Design review: a nanobody against a Pseudomonas antibiotic biosynthesis monooxygenase

The target was an antibiotic biosynthesis monooxygenase from Pseudomonas, possibly one domain of it.

Target sequence: MSYEYRLVFEEPLGARQVMDKLRRSADFVQAAEQVVEFKDPGLGSSADYDLRLTFESDQALWMELLFRTAPLHQCLDRALQGHRFRCFEDGDSDDEVALEQVFALGRTSPISP

Starting nanobody, numbered sequentially along the chain: DVQLVESGGGSVQAGGSLRLSCAASGRSIFGWIVAWFRQAPGKEREFVVAIRLSGGSTSYADSVKGRFTISVDNAKDTVYLQMNSLKPEDTAVYYCAAIGFRRRRSTENLYWGLGTQVTVSS

Computed backbone of the complex, before any changes:
Amino acid sequence: MSYEYRLVFEEPLGARQVMDKLRRSADFVQAAEQVVEFKDPGLGSSADYDLRLTFESDQALWMELLFRTAPLHQCLDRALQGHRFRCFEDGDSDDEVALEQVFALGRTSPISP
Amino acid sequence: DVQLVESGGGSVQAGGSLRLSCAASGRSIFGWIVAWFRQAPGKEREFVVAIRLSGGSTSYADSVKGRFTISVDNAKDTVYLQMNSLKPEDTAVYYCAAIGFRRRRSTENLYWGLGTQVTVSS
């Protein structure tokens, strides 16, 4: 099971720019051309990725999060710096959440928040 | 709301191939699961295959593994089911379904197409 969100950017090319930053900024596993996958080096999970971002459009990214760790949050924050965006749980326009709340500190687990 | 339209059904002889399409419209279903189900006369509807639209992960029923392949064309909002090496027991109405989870609400959005007939003769 993953926790899933749509990130919706105000800037016309915001999602593309963030994906470009992520592809340049780290040695992360990339499963496909429009997908970026991350592994938190300190977590040691058996999953193929701990967080995955998929390009939906120039203004939208789909985020799949198997674990919520500070390193994953920091990596994402660096790429999102300077961008205006909104985060929606399951992509539902009624369920906006702050990204900080998505990555609340605590113990990580494949099943739990 | 979401509308799903299946196409590509028809009649073929055993060993033949067909390609089904499921075209989605209305609102974005990116991040959802699209699944094919089938129902033969006198039987319960059964799962065939599913694909997750945001990452392409798939799940196949054992009875179709190696013969059927699901894929998506996001530019056309269309999911395809390539059916090869067809057998008479594949004869059924094939239904497309789109499933959008709403985890905060403990519910889901579920939409069905009207179905397309596949008939495989020996």

The site combined a strand surface, including target E4, R6, R52, T54, E56, W62, E64 and E89, with loops carrying S2, D90, D92 and D95. Substitutions below are always the nanobody's. Every structure and every gain or loss reported here was computed, not measured.

The first variant was S54->R/R103->K/R104->I/R105->D. In CDR2, S54 had contacted target T54 and W62, while the CDR3 arginines paired with target E4, D90, E89 and D95. Predicted direction of binding: sharply downward. No reliable pose emerged, plausibly because CDR3 lost positive charge opposite an acidic patch.

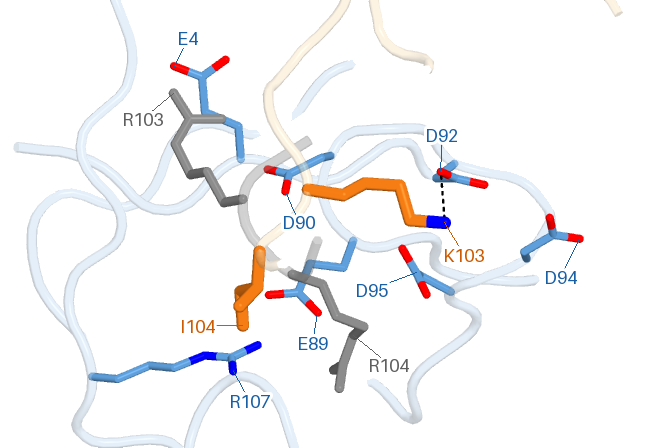
R103->K and R104->I near target E89, D90 and D95, with old side chains gray, new ones orange and target residues blue. Here and below, any dashes link polar atoms that lie close in one sampled model; the text goes by what most predictions agree on, which may be fewer bonds.

S28->A/F30->Y/G31->R/R105->S mainly altered CDR1. S28 had hydrogen-bonded to target E56, F30 lay against T54, E56 and W62, G31 grazed E4 and W62, and R105 paired with D95. Judged against the running best, predicted binding was greatly diminished. The complex could not be placed confidently; larger CDR1 side chains may have crowded target W62.

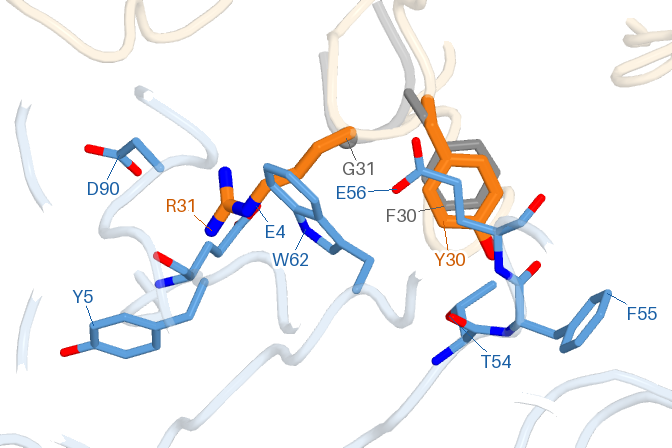
F30->Y and G31->R overlaid on the earlier pose, near target T54, E56 and W62.

S28->G/R52->N/S54->R/F101->S replaced residues touching target E56, E4/E64, T54/W62 and, lightly, D90, respectively. Affinity was estimated to be far lower than that of the running best. No dependable pose formed. Asparagine could not have maintained the salt bridges from position 52, one possible cause among several.

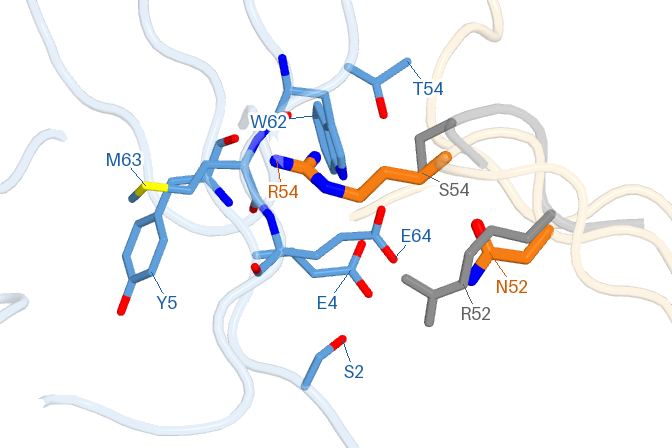
S54->R and R52->N overlaid on the earlier pose, near target E4, W62 and E64.

R52->K/R102->K exchanged arginines that had formed salt bridges to target E4 and E64, and to D92, respectively. It strengthened predicted binding and became the running best. K52 kept E4, K102 kept D92, and nanobody S57 gained a hydrogen bond to target R52. The slimmer lysines may have fitted better while preserving charge, though neither was tested alone.

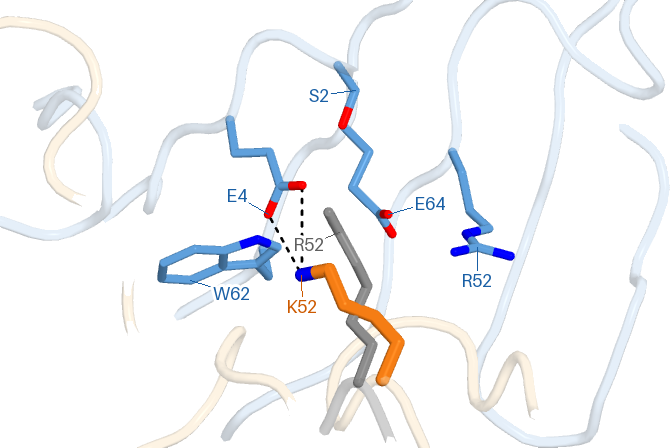
R52->K near target E4, R52 and E64.

In the running best, S28 grazed target R6 and E56, S57 hydrogen-bonded to target R52, F101 grazed D90, and R105 paired with D92 and D95. With S28->K/S57->D/F101->W/R105->S, modelled binding improved, and these substitutions were carried forward. D57 formed a salt bridge with target R52, and K52 reached E64 as well. That charge pairing may have outweighed S105 losing steady contact and K28 sitting near the like-charged target R6. W101 remained peripheral.

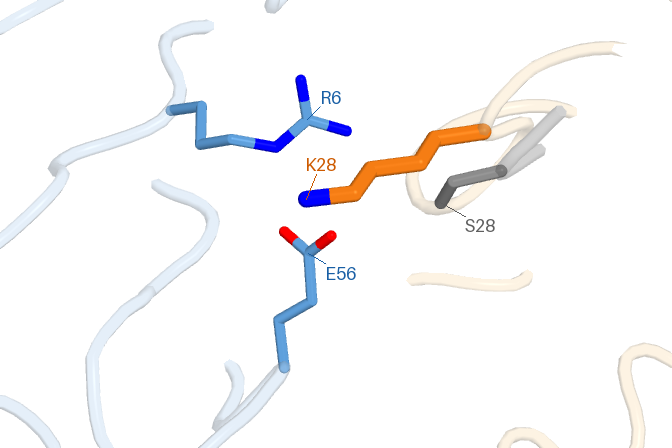
S28->K near target R6 and E56.

S54->P/G55->T/W101->Y/N109->T came next. S54 had rested on target T54 and W62, hydrogen-bonding to the latter, and the G55 backbone bonded to T54. W101 grazed D90, and N109 had no steady partner. The change seemed to hurt predicted binding badly. P54 still packed, but both hydrogen bonds disappeared, along with the K52 link to target E64, the D57 salt bridge and F30's contact with T54. Stiffer residues probably distorted the CDR2 turn.

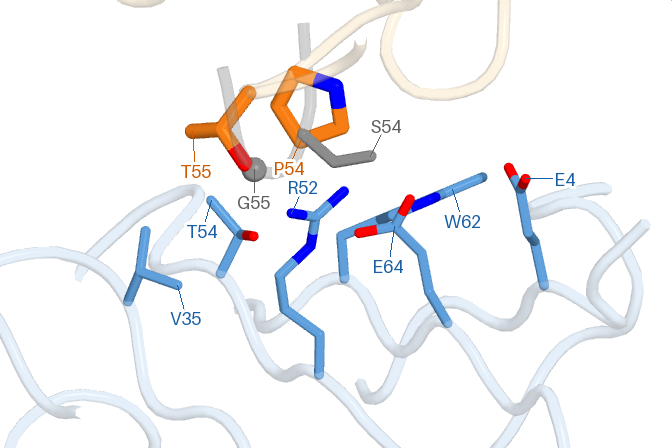
S54->P and G55->T near target R52, T54 and W62.

G31->N/G55->I replaced the glycine beside target E4 and W62 and the one bonded to T54. Predicted direction: steeply downward, without a trustworthy pose. Glycine fits tight spaces and permits unusual backbone angles, and either position may have needed that.

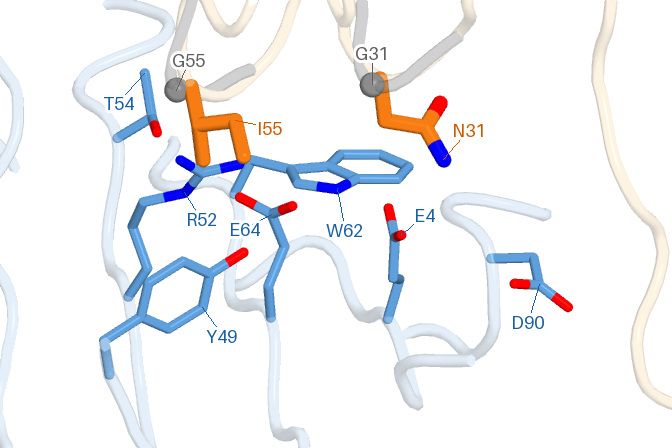
G55->I and G31->N overlaid on the earlier pose, near target E4, T54 and W62.

K102->S/R103->S changed CDR3, where K102 had paired with target D92 and D95, and R103 contacted Y3, D90 and the S2 backbone. Against the running best, it conferred much weaker computed binding. S103 hydrogen-bonded to target D90 and rested on E89, but S102 only brushed D90. The salt bridges from R104 to target E89 and K52 to E64 also went. Short neutral side chains apparently could not replace long cations here.

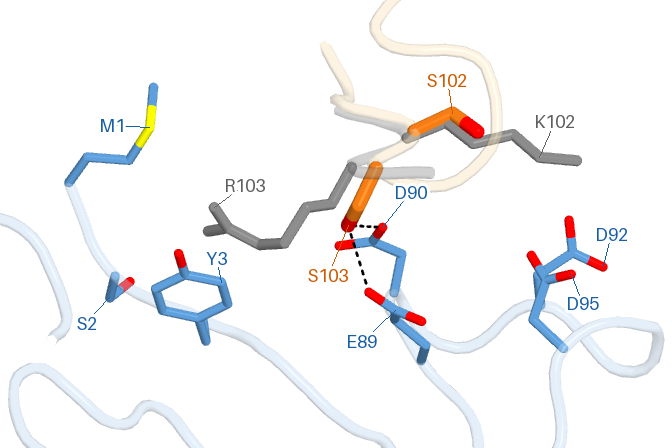
R103->S and K102->S near target D90, D92 and D95.

K28->E/S54->D/R103->E/R104->K altered residues beside target R6, T54/W62, S2/Y3/D90 and E89/D95, respectively. Estimated affinity was far below that of the running best, and the pose was uncertain. Glutamate might have suited target R6, but the other new carboxylates were probably repelled by this largely acidic site.

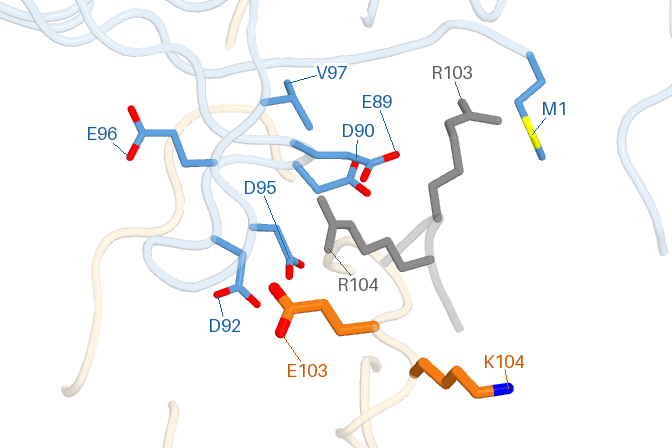
R104->K and R103->E overlaid on the earlier pose, near target E89, D90 and D95.

G31->I/S54->T/G55->D/R103->K changed the small residues around target T54 and W62, plus the arginine reaching S2 and Y3. It greatly weakened predicted binding and left no credible pose. Position 103 stayed positive, so crowding or the added acid offered possible explanations.

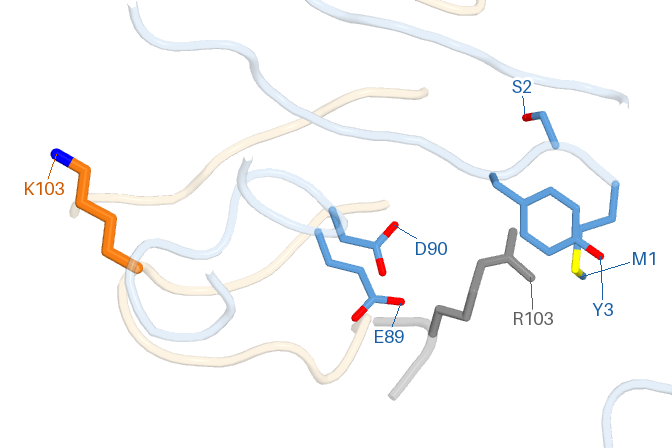
R103->K overlaid on the earlier pose, near target S2, Y3 and D90.

K28->S/G55->S/D57->S/K102->R replaced residues facing target R6, T54, R52 and D92/D95, respectively. Relative to the running best, modelled binding deteriorated markedly. S28 hydrogen-bonded to target R6 and E56, and R102 kept its salt bridges. However, S55 lost the backbone bond, S57 lost its partner, K52 released target E64, and R103 shifted toward the like-charged target R68. The loosened CDR2 probably cost more than CDR1 gained.

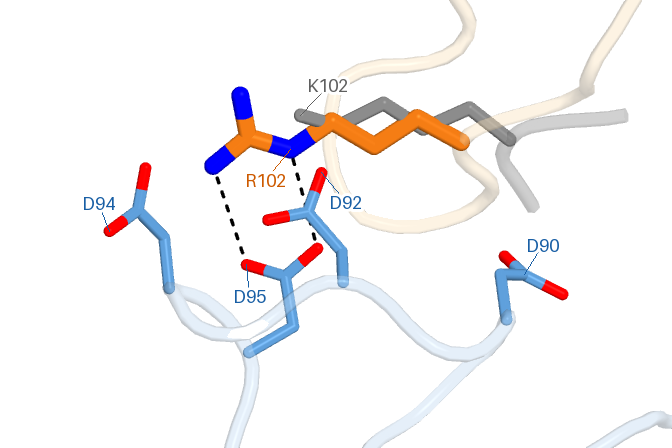
K102->R near target D92 and D95.

K28->I/S54->R/D57->Y/R103->H altered the residues at target R6, T54/W62, R52 and S2/Y3/D90, respectively. In the prediction, the change seemed to hurt severely. No convincing pose remained, perhaps because CDR2 gained bulk while losing the acid that paired with target R52.

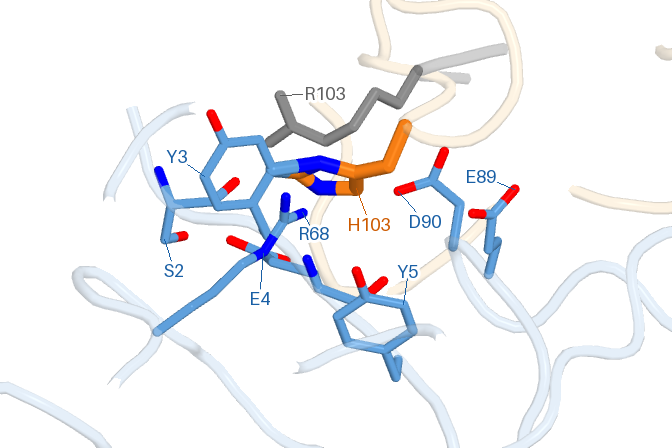
R103->H near target S2, Y3 and D90.

G31->S/K52->R changed the glycine grazing target E4 and W62 and the lysine paired with E4 and E64. Predicted direction: strongly downward, with no settled pose. Arginine had been accommodated at 52 in the starting nanobody, which cast suspicion on S31 without isolating it.

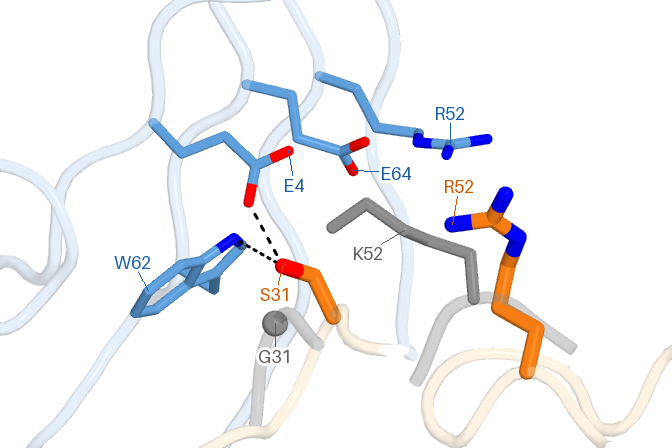
K52->R and G31->S near target E4, W62 and E64.

G31->F/K52->R/G55->L/D57->W replaced residues touching target E4/W62, E4/E64, T54 and R52, respectively. Judged against the running best, it greatly diminished expected binding. The nanobody could not be positioned reliably; large hydrophobic groups probably did not fit where the glycines had been.

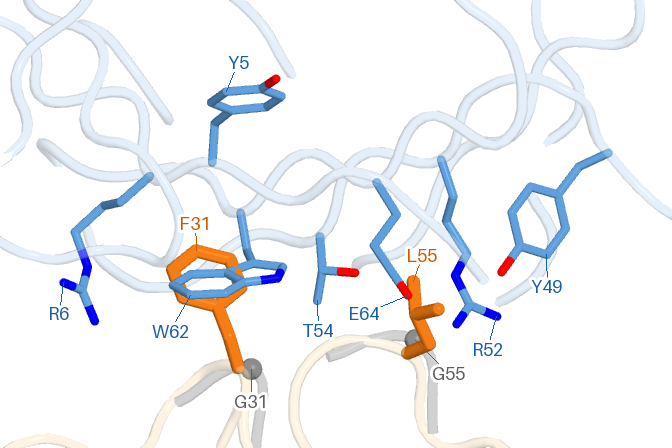
G55->L and G31->F overlaid on the earlier pose, near target R52, T54 and W62.

K52->R/S54->N/D57->S/S106->G altered the CDR2 contacts with target E4/E64, T54/W62 and R52, plus a CDR3 serine with no steady partner. Affinity was estimated to be much lower than that of the running best, and the pose was unresolved. R52 and S57 had coexisted at the start, so N54 or G106 may have contributed.

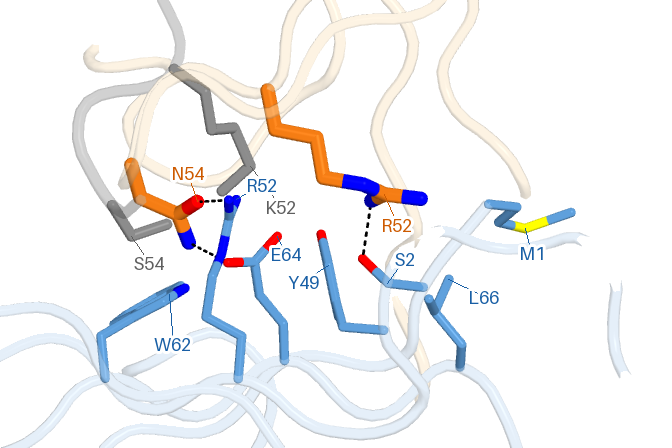
S54->N and K52->R near target R52, W62 and E64.

K28->S/D57->S restored the original serines in place of the lysine near target R6 and the aspartate paired with target R52. It weakened predicted binding. The serines hydrogen-bonded to those same arginines and S54 bonded to target E64, but K52 lost that glutamate. Since relieving the repulsion at 28 should have helped, losing the D57 salt bridge was the likelier cause.

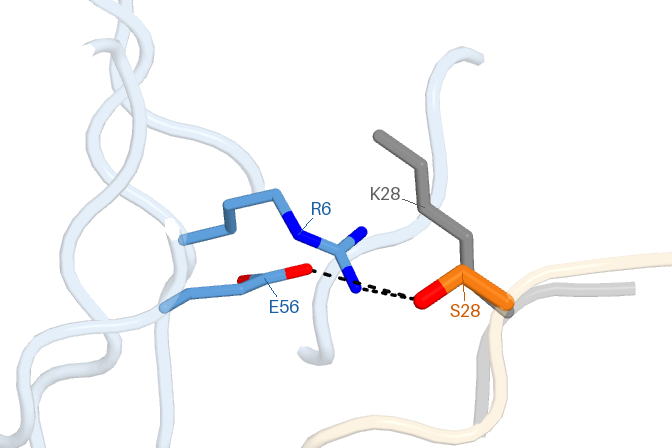
K28->S near target R6 and E56.

F30->Y/G31->N/S54->K/R103->I changed the residues clustered around target W62 and the arginine contacting S2, Y3 and D90. Relative to the running best, computed binding deteriorated sharply. Without a secure pose, crowding at target W62 could not be separated from the loss of R103.

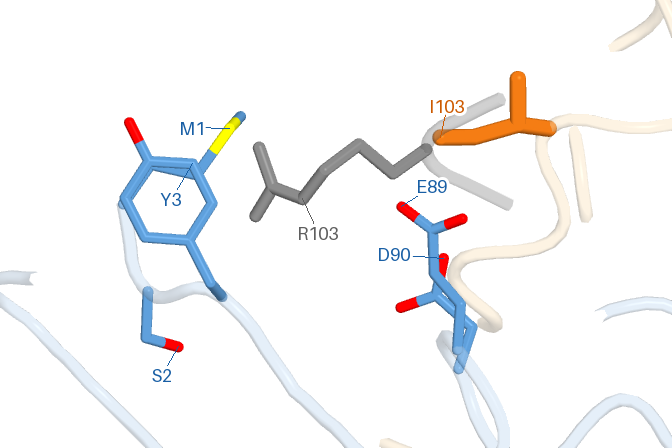
R103->I overlaid on the earlier pose, near target S2, Y3 and D90.

K52->I/G55->Y/R103->S/R104->N replaced residues engaging target E4/E64, T54, S2/Y3/D90 and E89/D95, respectively. The change seemed to hurt modelled binding greatly. No firm pose appeared, consistent with stripping positive charge from both CDR2 and CDR3.

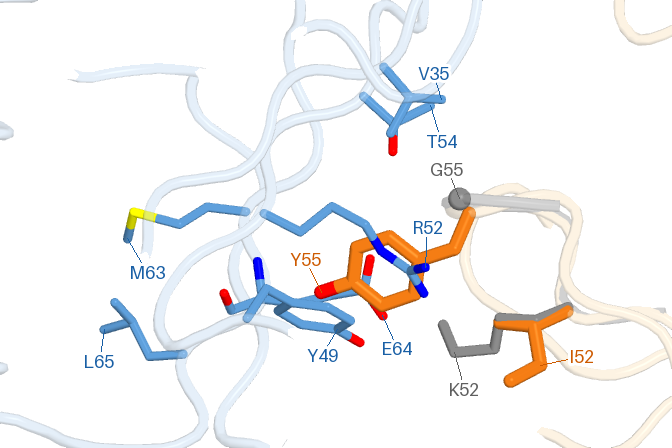
G55->Y and K52->I overlaid on the earlier pose, near target R52, T54 and E64.

F30->V/G31->F/K52->L/D57->F changed the CDR1 pair beside target W62 and the CDR2 partners of target E4/E64 and R52. Predicted direction: far downward. The pose was again unreliable, probably in part because hydrophobic side chains could not satisfy the target's charges.

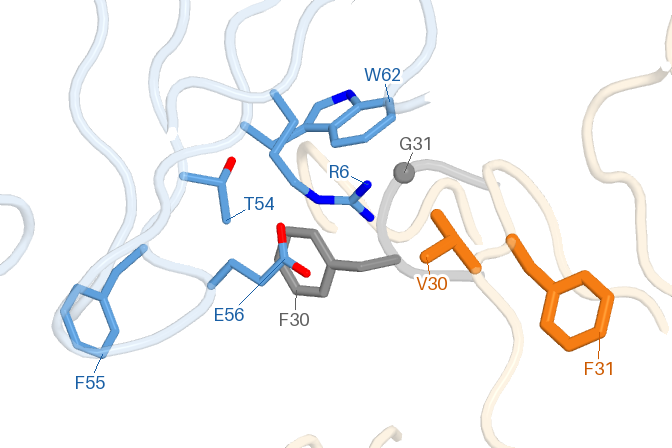
F30->V and G31->F overlaid on the earlier pose, near target T54, E56 and W62.

The best design overall carried S28->K/R52->K/S57->D/F101->W/R102->K/R105->S. It was predicted to bind far better than the starting nanobody, with moderate confidence in its interface.

Final sequence: DVQLVESGGGSVQAGGSLRLSCAASGRKIFGWIVAWFRQAPGKEREFVVAIKLSGGDTSYADSVKGRFTISVDNAKDTVYLQMNSLKPEDTAVYYCAAIGWKRRSSTENLYWGLGTQVTVSS

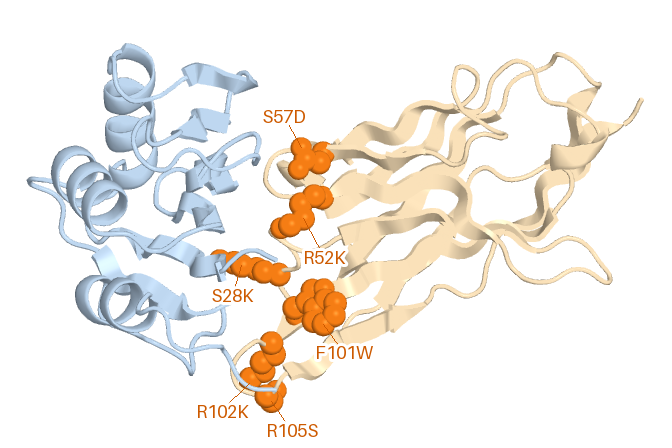
The final complex, with the target pale blue, the nanobody pale orange and side chains that differ from the start as orange spheres.

The predictions favored matched charges around a close-fitting center. On the nanobody, that meant K52 facing target E4 and E64, D57 facing target R52, and K102 and R104 facing the acidic E89, D92 and D95. R103 reached target S2, Y3 and D90. At the center, they favored F30 and the small, polar S54 against target T54 and W62, with glycines at 31 and 55. Every variant altering any of these central residues fared far worse, although always alongside other substitutions. The predictions argued against adding bulk there, neutralizing or reversing the charges at 102 to 104, and giving up the CDR2 salt bridges.